Reading a nanobody interface on a Streptomyces LexA-type protein

The surface this nanobody covers is made of helical stretches and their adjoining loops, where alanine, methionine and leucine lie among polar and charged side chains. It belongs to a LexA repressor DNA-binding domain-containing protein from Streptomyces. None of these binders has been made or tested, so all structures and binding effects are predictions.

The target sequence, which may be one domain of the protein: MGGRAVMLIPHRTPDVEETMLPPDYQRIVAAVRQAARPVMARQVGEMLGVDVSVRAKLEPLRGRLVNRGWLRKLPDGRFTTRL

The starting nanobody (VHH): QVQLVESGGGLVQAGGSLRLSCAASGSISENNVMGWYRQAPGKQRELVATILYAGLPIYADSVKGRFTISRDNAKNTVYLQMNSLKPEDTAVYYCRHLDLESPESKTYWGQGTQVTVSS

The two are predicted to dock like this:
């Protein structure tokens, strides 16, 4: 195993607040929510101001957020917080 | 077609403060992010702070607690309040405007403003 703990995040349910997410997850959700339109994965990284190496690290976090109901991935590959 | 005009740079003693401004003009969409990057001689340009249209700020670790980014959307202007300045903050500071209206995104840069912090 690598030397870094992987934080689990809860599935989105009525009793789970967004503030319960770890900070990196909260920033991703907030960026997608505040965009006027659904955004591509690359645009999330651009919005957060991170370099290419950090952008690659965002992919598993976005995947977990989609899997746990915090983000929705559209058919064209863009992400949104809206239904 | 976004033009960026930076101001507020200069020479300041360590421990001092400066306030940078960047006014955006031209074809400005509401779907944008503005921010500040800096480049010291011989180094790569690095993020200082960025702020989403709705006002969410994001800071590099090296400036957290010392710098504050804010924006005035009515004026299409972003500000960087720089407190407790250190010699290692010396750099050319560049304003960035990220237009997210299309999936390709468009990035615009200002010409830069010099910040020099003397010990």
């Amino acid at each position: 195993m690598g030397g870094r703990a992987v934080m689990l995040i809860p599935h989105r349910t009525p009793d789970v607040e967004e503030t319960m997410l770890p900070p990196d997850y909260q920033r991703i959700v907030a960026a997608v929510r505040q965009a006027a339109r659904p955004v591509m994965a690359r645009q999330v990284g651009e919005m957060l101001g991170v370099d290419v190496s950090v952008r690659a690290k965002l992919e598993p976090l976005r995947g977990r957020l989609v899997n746990r109901g915090w983000l929705r991935k559209l058919p064209d590959g863009r992400f949104t917080t809206r239904l | 077609q976004v033009q960026l005009v930076e101001s507020g740079g200069g020479l300041v003693q360590a421990g001092g403060s400066l306030r940078l401004s960047c006014a955006a003009s031209g074809s400005i969409s509401e779907n944008n992010v503005m921010g500040w990057y800096r480049q010291a001689p011989g180094k790569q340009r690095e993020l200082v702070a960025t702020i989403l249209y709705a006002g969410l700020p994001i800071y590099a670790d090296s400036v957290k607690g010392r710098f504050t980014i804010s924006r005035d959307n009515a004026k299409n202007t972003v500000y960087l309040q720089m407190n407790s300045l250190k010699p290692e903050d010396t750099a050319v500071y560049y304003c960035r405007h990220l237009d997210l209206e299309s999936p390709e995104s468009k990035t615009y840069w200002g010409q830069g403003t010099q910040v020099t912090v003397s010990s």

Numbering is sequential along each chain and follows no antibody scheme. In the starting model, the binder's Val33, Leu52, Leu98 and Leu100 gather around target Met47. CDR1 also reaches target Ala36, CDR2 covers target Ala30, Ala31, Gln34 and Leu48, and CDR3 makes polar contacts with target Arg37, Arg42, Gln43 and Glu46. Every swap is in the binder, and each variant is compared with the parent, the best design so far.

Does a variant with N31Q, L98Y and S105L retain, exceed or fall short of the parent's predicted binding? It falls far short. In the parent, Asn31 in CDR1 hydrogen-bonds to the backbone of target Ala36. In CDR3, Leu98 rests against target Glu46 and Met47, and Ser105 hydrogen-bonds to target Gln43 and Glu46. The larger replacements may crowd these sites, but the variant cannot be placed reliably and no single swap can be blamed.

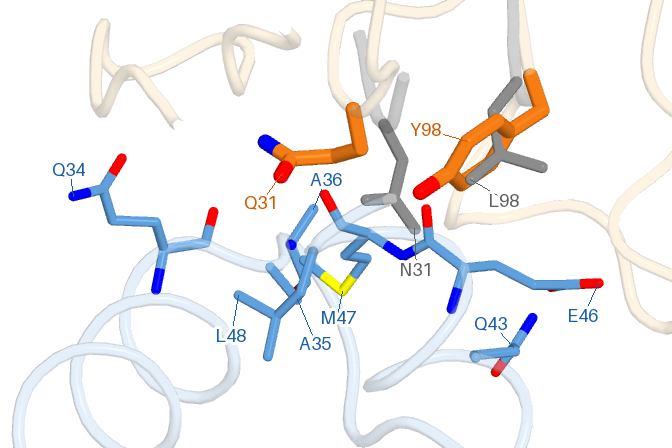
N31Q and L98Y laid onto the parent's pose near target Ala36, Glu46 and Met47, with old side chains gray, new ones orange and target residues blue. Throughout, dashed lines are the polar contacts of just the one model drawn; the description keeps to bonds found in a majority of the models.

How is predicted binding affected by L100Y? It isn't, really, and the parent stays. Leu100 in CDR3 touches target Gln43 and Met47. Tyrosine keeps the methionine contact, reaches target Ala35 and hydrogen-bonds to target Gln34, while binder Leu52 loses touch with target Ala31 and Met47. Gains and losses may cancel.

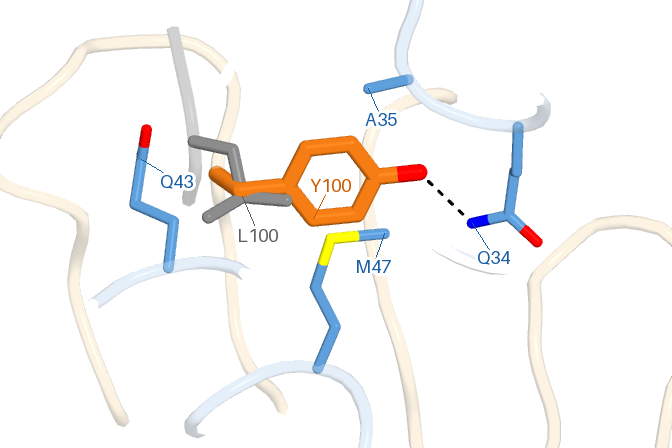
L100Y with target Gln34, Ala35, Gln43 and Met47.

Would ordering P103S give you a better binder? No, the prediction is for an equivalent one, so proline stays. The backbone of Pro103 in CDR3 hydrogen-bonds to target Arg42 and Gln43, and serine keeps the first bond. Contact through the main chain may explain why this side-chain change matters little.

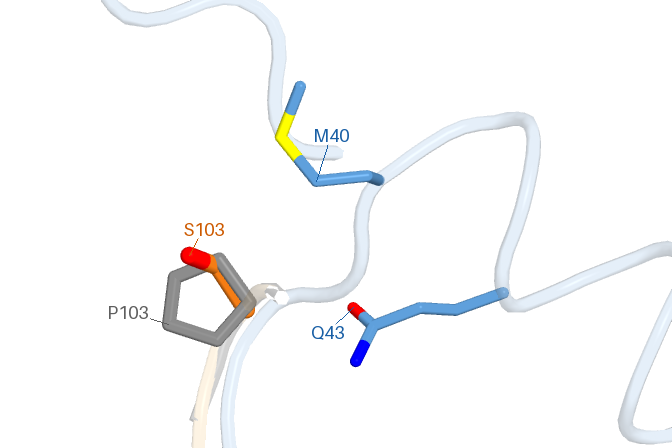
P103S with target Met40 and Gln43.

Would you expect S102D to destabilise the complex? Yes, it is predicted to be less stable. Ser102 in CDR3 makes a backbone hydrogen bond to target Gln43, whereas aspartate only grazes that residue. A new negative charge between the binder's Glu101 and Glu104 may shift the loop.

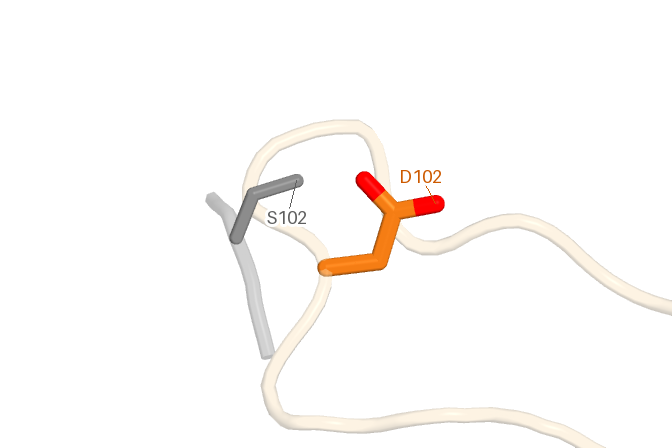
S102D, with no target residue close enough to be drawn.

Do T50K, R96G and E104Q together match, exceed or fall short of the parent's predicted binding? They fall short. Arg96 in CDR3 hydrogen-bonds to the backbone of target Glu46, and glycine has no side chain to do so. Binder Thr50 lies at the edge of target Met47, Leu48 and Gly49, possibly an awkward place for a long, charged lysine, while binder Glu104 hardly reaches target Arg42. The variant's placement is uncertain, and the effects cannot be separated.

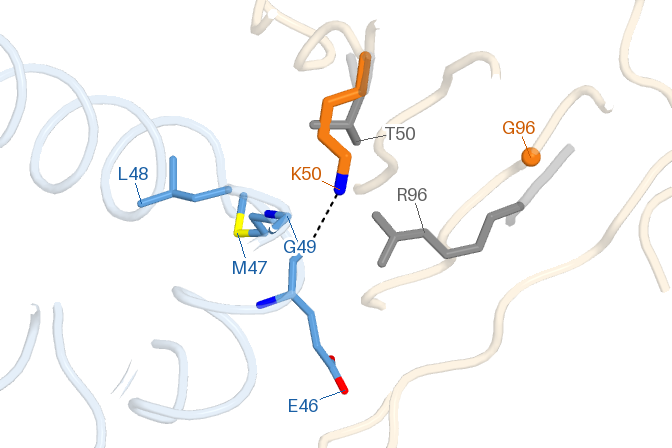
T50K and R96G with target Glu46, Met47, Leu48 and Gly49.

How does I58V affect predicted binding? Negatively. Ile58 in CDR2 sits against target Leu48. Valine is one carbon shorter and may not reach this hydrophobic partner as well, though there is no dependable model of the new complex to show it.

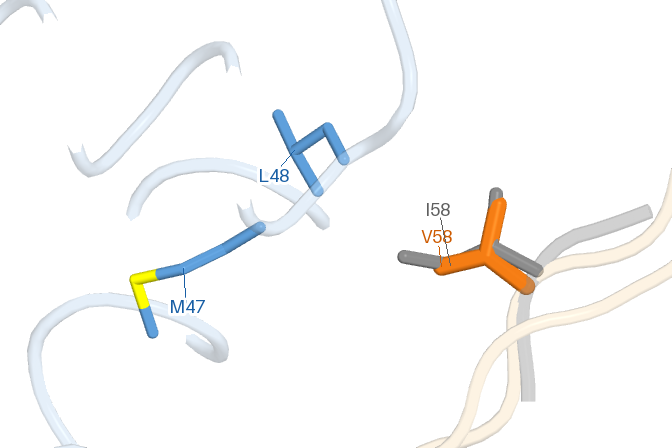
I58V with target Met47 and Leu48.

Would L98E give you a better binder than the parent? No, a far worse one is predicted. Binder Leu98 lies against target Glu46 and Met47, so glutamate would bring a negative charge beside another acid and a nonpolar side chain. That mismatch is an inference, since the variant finds no convincing position on the target.

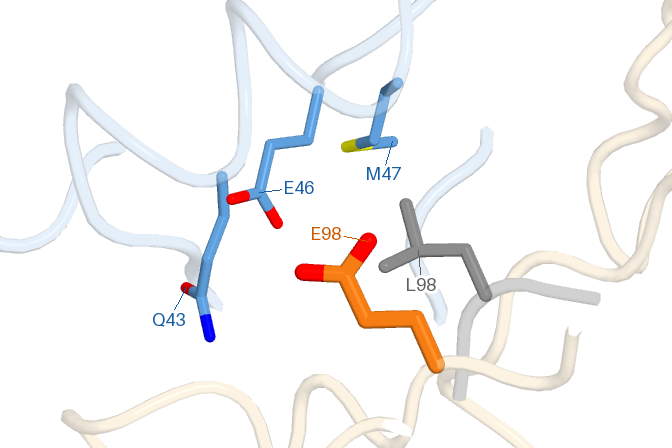
L98E with target Gln43, Glu46 and Met47.

Is V33W likely to destabilise the complex? Yes, the predicted loss is large. Val33 in CDR1 is part of the cluster around target Met47, where a bulky tryptophan ring probably lacks room. Its new contacts cannot be assigned with confidence.

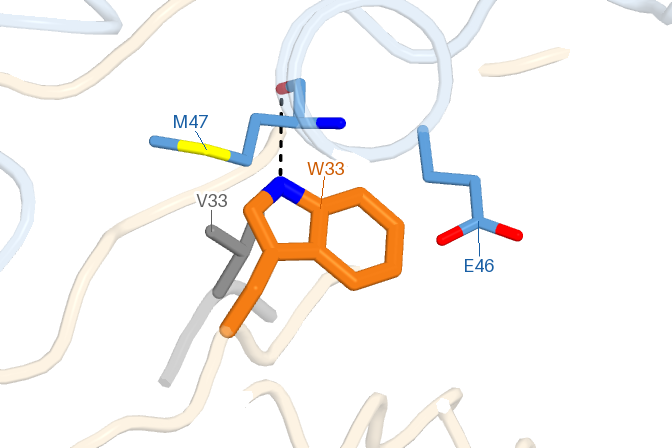
V33W with target Glu46 and Met47.

Does L56V retain, exceed or fall short of the parent's predicted binding? It exceeds it, and this variant becomes the parent. Leu56 in CDR2 presses on target Ala30, while valine only brushes target Arg27 and Ala30. Elsewhere, binder Asn31, Asn32 and Thr50 gain contacts with target Ala35, Gln34 and Leu48 respectively, although binder Leu52 and Leu100 lose some. The shorter side chain may let the nanobody settle differently.

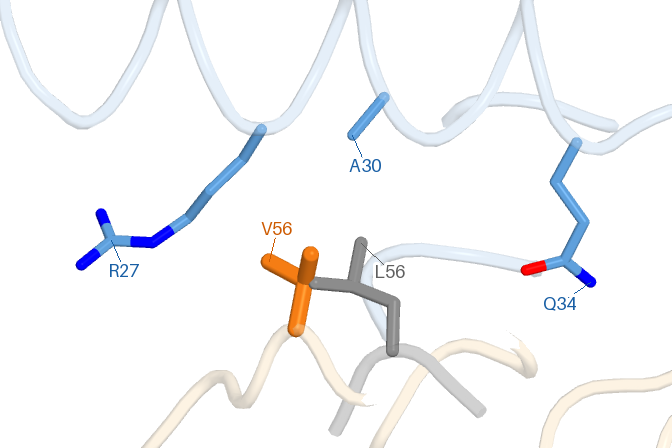
L56V with target Arg27, Ala30 and Gln34.

What does L52M do to predicted binding? It weakens it greatly. Leu52 in CDR2 now covers target Ala30 and Ala31, whereas methionine touches target Ala31, Gln34 and Met47. The binder loses the recent Asn31 and Asn32 contacts, though its Glu101 regains a salt bridge to target Arg37. Branched leucine may fit the helix better, but the contacts do not explain so large a drop.

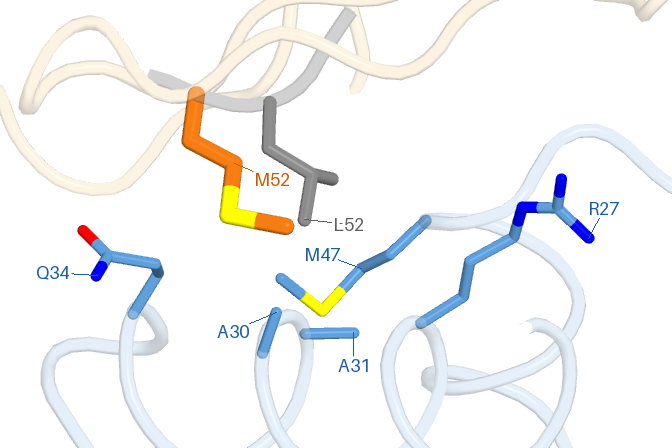
L52M with target Arg27, Ala30, Ala31, Gln34 and Met47.

Would ordering L52V, L98I and L100Y together get you a better binder? No, it is predicted to be far worse. The parent's Leu52 meets target Ala30 and Ala31, and its Leu98 and Leu100 both meet target Met47. The variant has no trustworthy pose. L100Y alone is about neutral in the starting design, so suspicion falls on valine and isoleucine, which branch closer to the backbone than leucine, though neither swap is isolated.

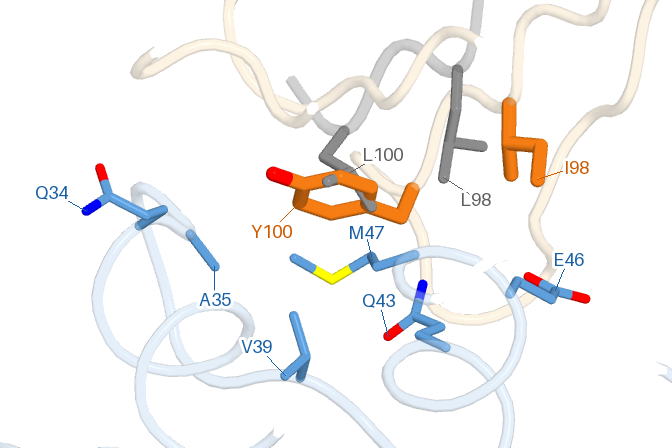
L100Y and L98I with target Gln34, Gln43, Glu46 and Met47.

Would you expect N31Y, V33A and Y53F to destabilise the complex? Yes, severely, according to the prediction. In the parent, Asn31 touches target Ala35 and Ala36, Val33 touches target Met47, and Tyr53 in CDR2 lies against target Gln34 and bonds to it through its own backbone. Alanine could leave a gap and the new tyrosine could crowd the target loop, but without a reliable pose the cause stays open.

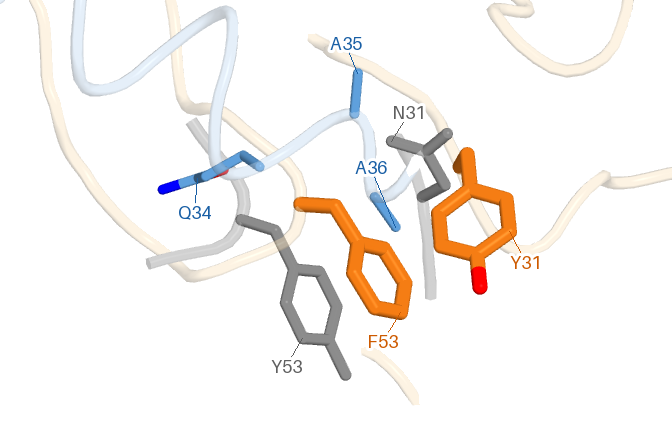
N31Y and Y53F with target Gln34, Ala35 and Ala36.

Do L100T, E101R and S102Y match, exceed or fall short of the parent's predicted binding? They exceed it, and all three CDR3 swaps carry forward. Thr100 keeps leucine's contact with target Met47 and adds packing and a backbone hydrogen bond to target Gln43. Tyr102 also bonds to Gln43 through its backbone, where this parent's serine merely skims target Arg37. Arg101 gives up glutamate's backbone bond to Arg37. A better hold on Gln43 may outweigh that loss, but the credit belongs to the set.

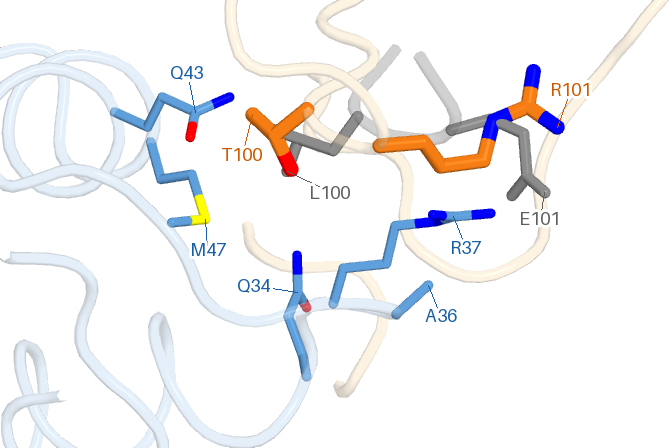
L100T and E101R with target Gln34, Ala36, Arg37, Gln43 and Met47.

How is predicted binding affected by A54G? Positively, and the swap joins the parent. Ala54 in CDR2 scarcely meets target Gln34, while glycine forms a backbone hydrogen bond to it. Binder Thr50 gains a bond to the backbone of target Met47, although binder Asn31 and Tyr53 lose their own backbone bonds to Gln34. Glycine's small size and flexibility may let the loop sit more comfortably.

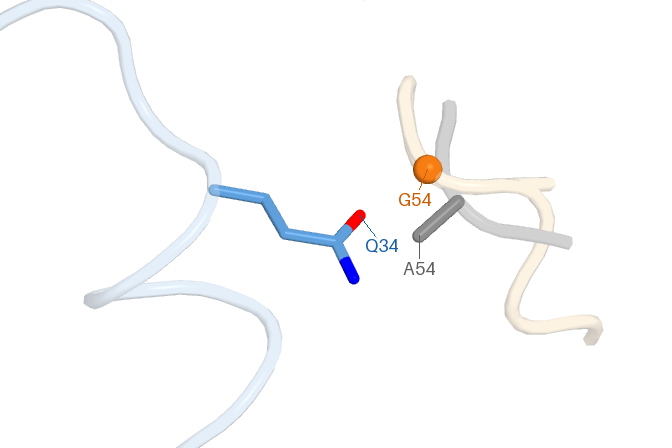
A54G with target Gln34.

Would combining N31E, R96K and Y102F give you a better binder? No, a worse one is predicted. Binder Glu31 still touches target Ala35 and Ala36, but Lys96 loses arginine's bond to the backbone of target Glu46. Binder Phe102 keeps the backbone bond to target Gln43 and loses tyrosine's contact with target Arg37. Lysine may lack arginine's reach and bonding geometry, though any of the swaps could contribute.

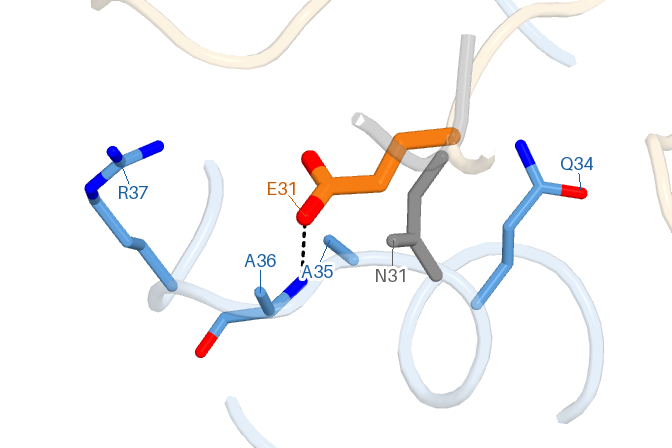
N31E with target Gln34, Ala35, Ala36 and Arg37.

Are V33L, P103Y and S105H likely to destabilise the complex? Yes, it is predicted to be far less stable. Binder Leu33 still meets target Met47. Binder Tyr103 trades proline's backbone bond to target Arg42 for one to Gln43 and leans on target Arg37 and Arg78. Binder His105 touches target Gln43 and Met47 but loses serine's hydrogen bonds to Gln43 and Glu46. Binder Thr50 also loses its hold, suggesting that the combined bulk displaces the nanobody.

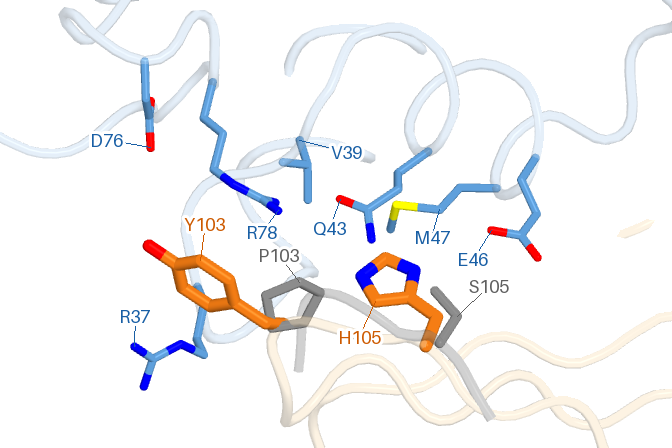
P103Y and S105H, with the parent laid onto the new pose, near target Arg37, Gln43, Glu46, Met47 and Arg78.

Does a variant with N31Y, G54A and Y102T retain, exceed or fall short of the parent's predicted binding? It falls far short. Binder Tyr31 bonds to target Gln34 through its backbone, but loses asparagine's side-chain bond there and its contact with target Ala35. Binder Ala54 loses glycine's bond to Gln34, and Thr102 keeps the bond to target Gln43 while losing target Arg37. Undoing A54G probably accounts for part of the drop.

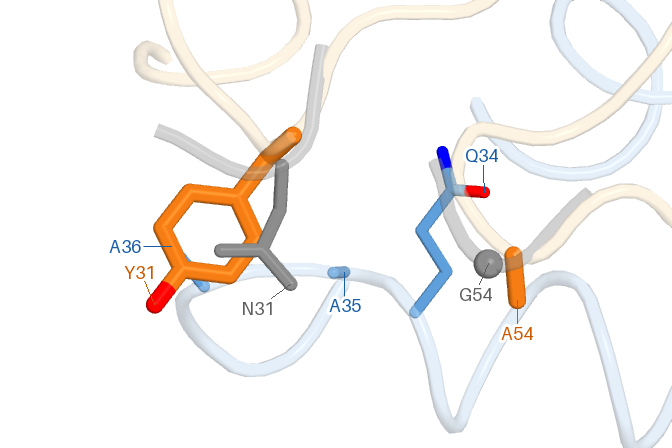
N31Y and G54A with target Gln34, Ala35 and Ala36.

The best design overall carries A54G, L56V, L100T, E101R and S102Y. It is predicted to bind far better than the starting nanobody, and its interface is modelled with confidence.

Its sequence: QVQLVESGGGLVQAGGSLRLSCAASGSISENNVMGWYRQAPGKQRELVATILYGGVPIYADSVKGRFTISRDNAKNTVYLQMNSLKPEDTAVYYCRHLDTRYPESKTYWGQGTQVTVSS

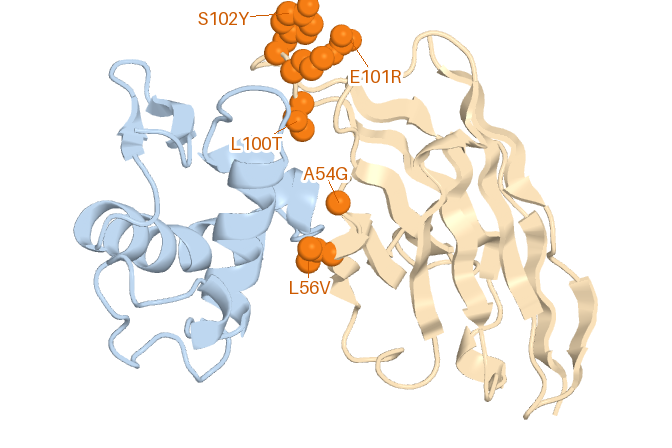
The whole final complex, with the target pale blue, the binder pale orange and the side chains that differ from the start as orange spheres.

The predictions favor a binder that surrounds target Met47 and its neighbours with moderately sized nonpolar side chains: Val33, Leu52, Ile58 and Leu98. Around this core they favor hydrogen bonds from binder Asn31, Thr50 and Arg96 to the target backbone, and from a small polar Ser105 to target Gln43 and Glu46, although swaps at those four positions appear only in combinations. Facing target Ala30 and Gln34, they prefer the smaller Val56 and Gly54. In CDR3, they favor Thr100, Arg101 and Tyr102 as a set, with the loop's backbone bonded to target Gln43 and Arg42.

The changes to avoid, by these predictions, are a bulky ring at binder position 33, negative charge at 98 or 102, methionine at 52 and a shorter side chain at 58. Combinations that enlarge position 31 or 105, or replace Arg96, also fare poorly. This surface appears to reward a close fit more than added bulk.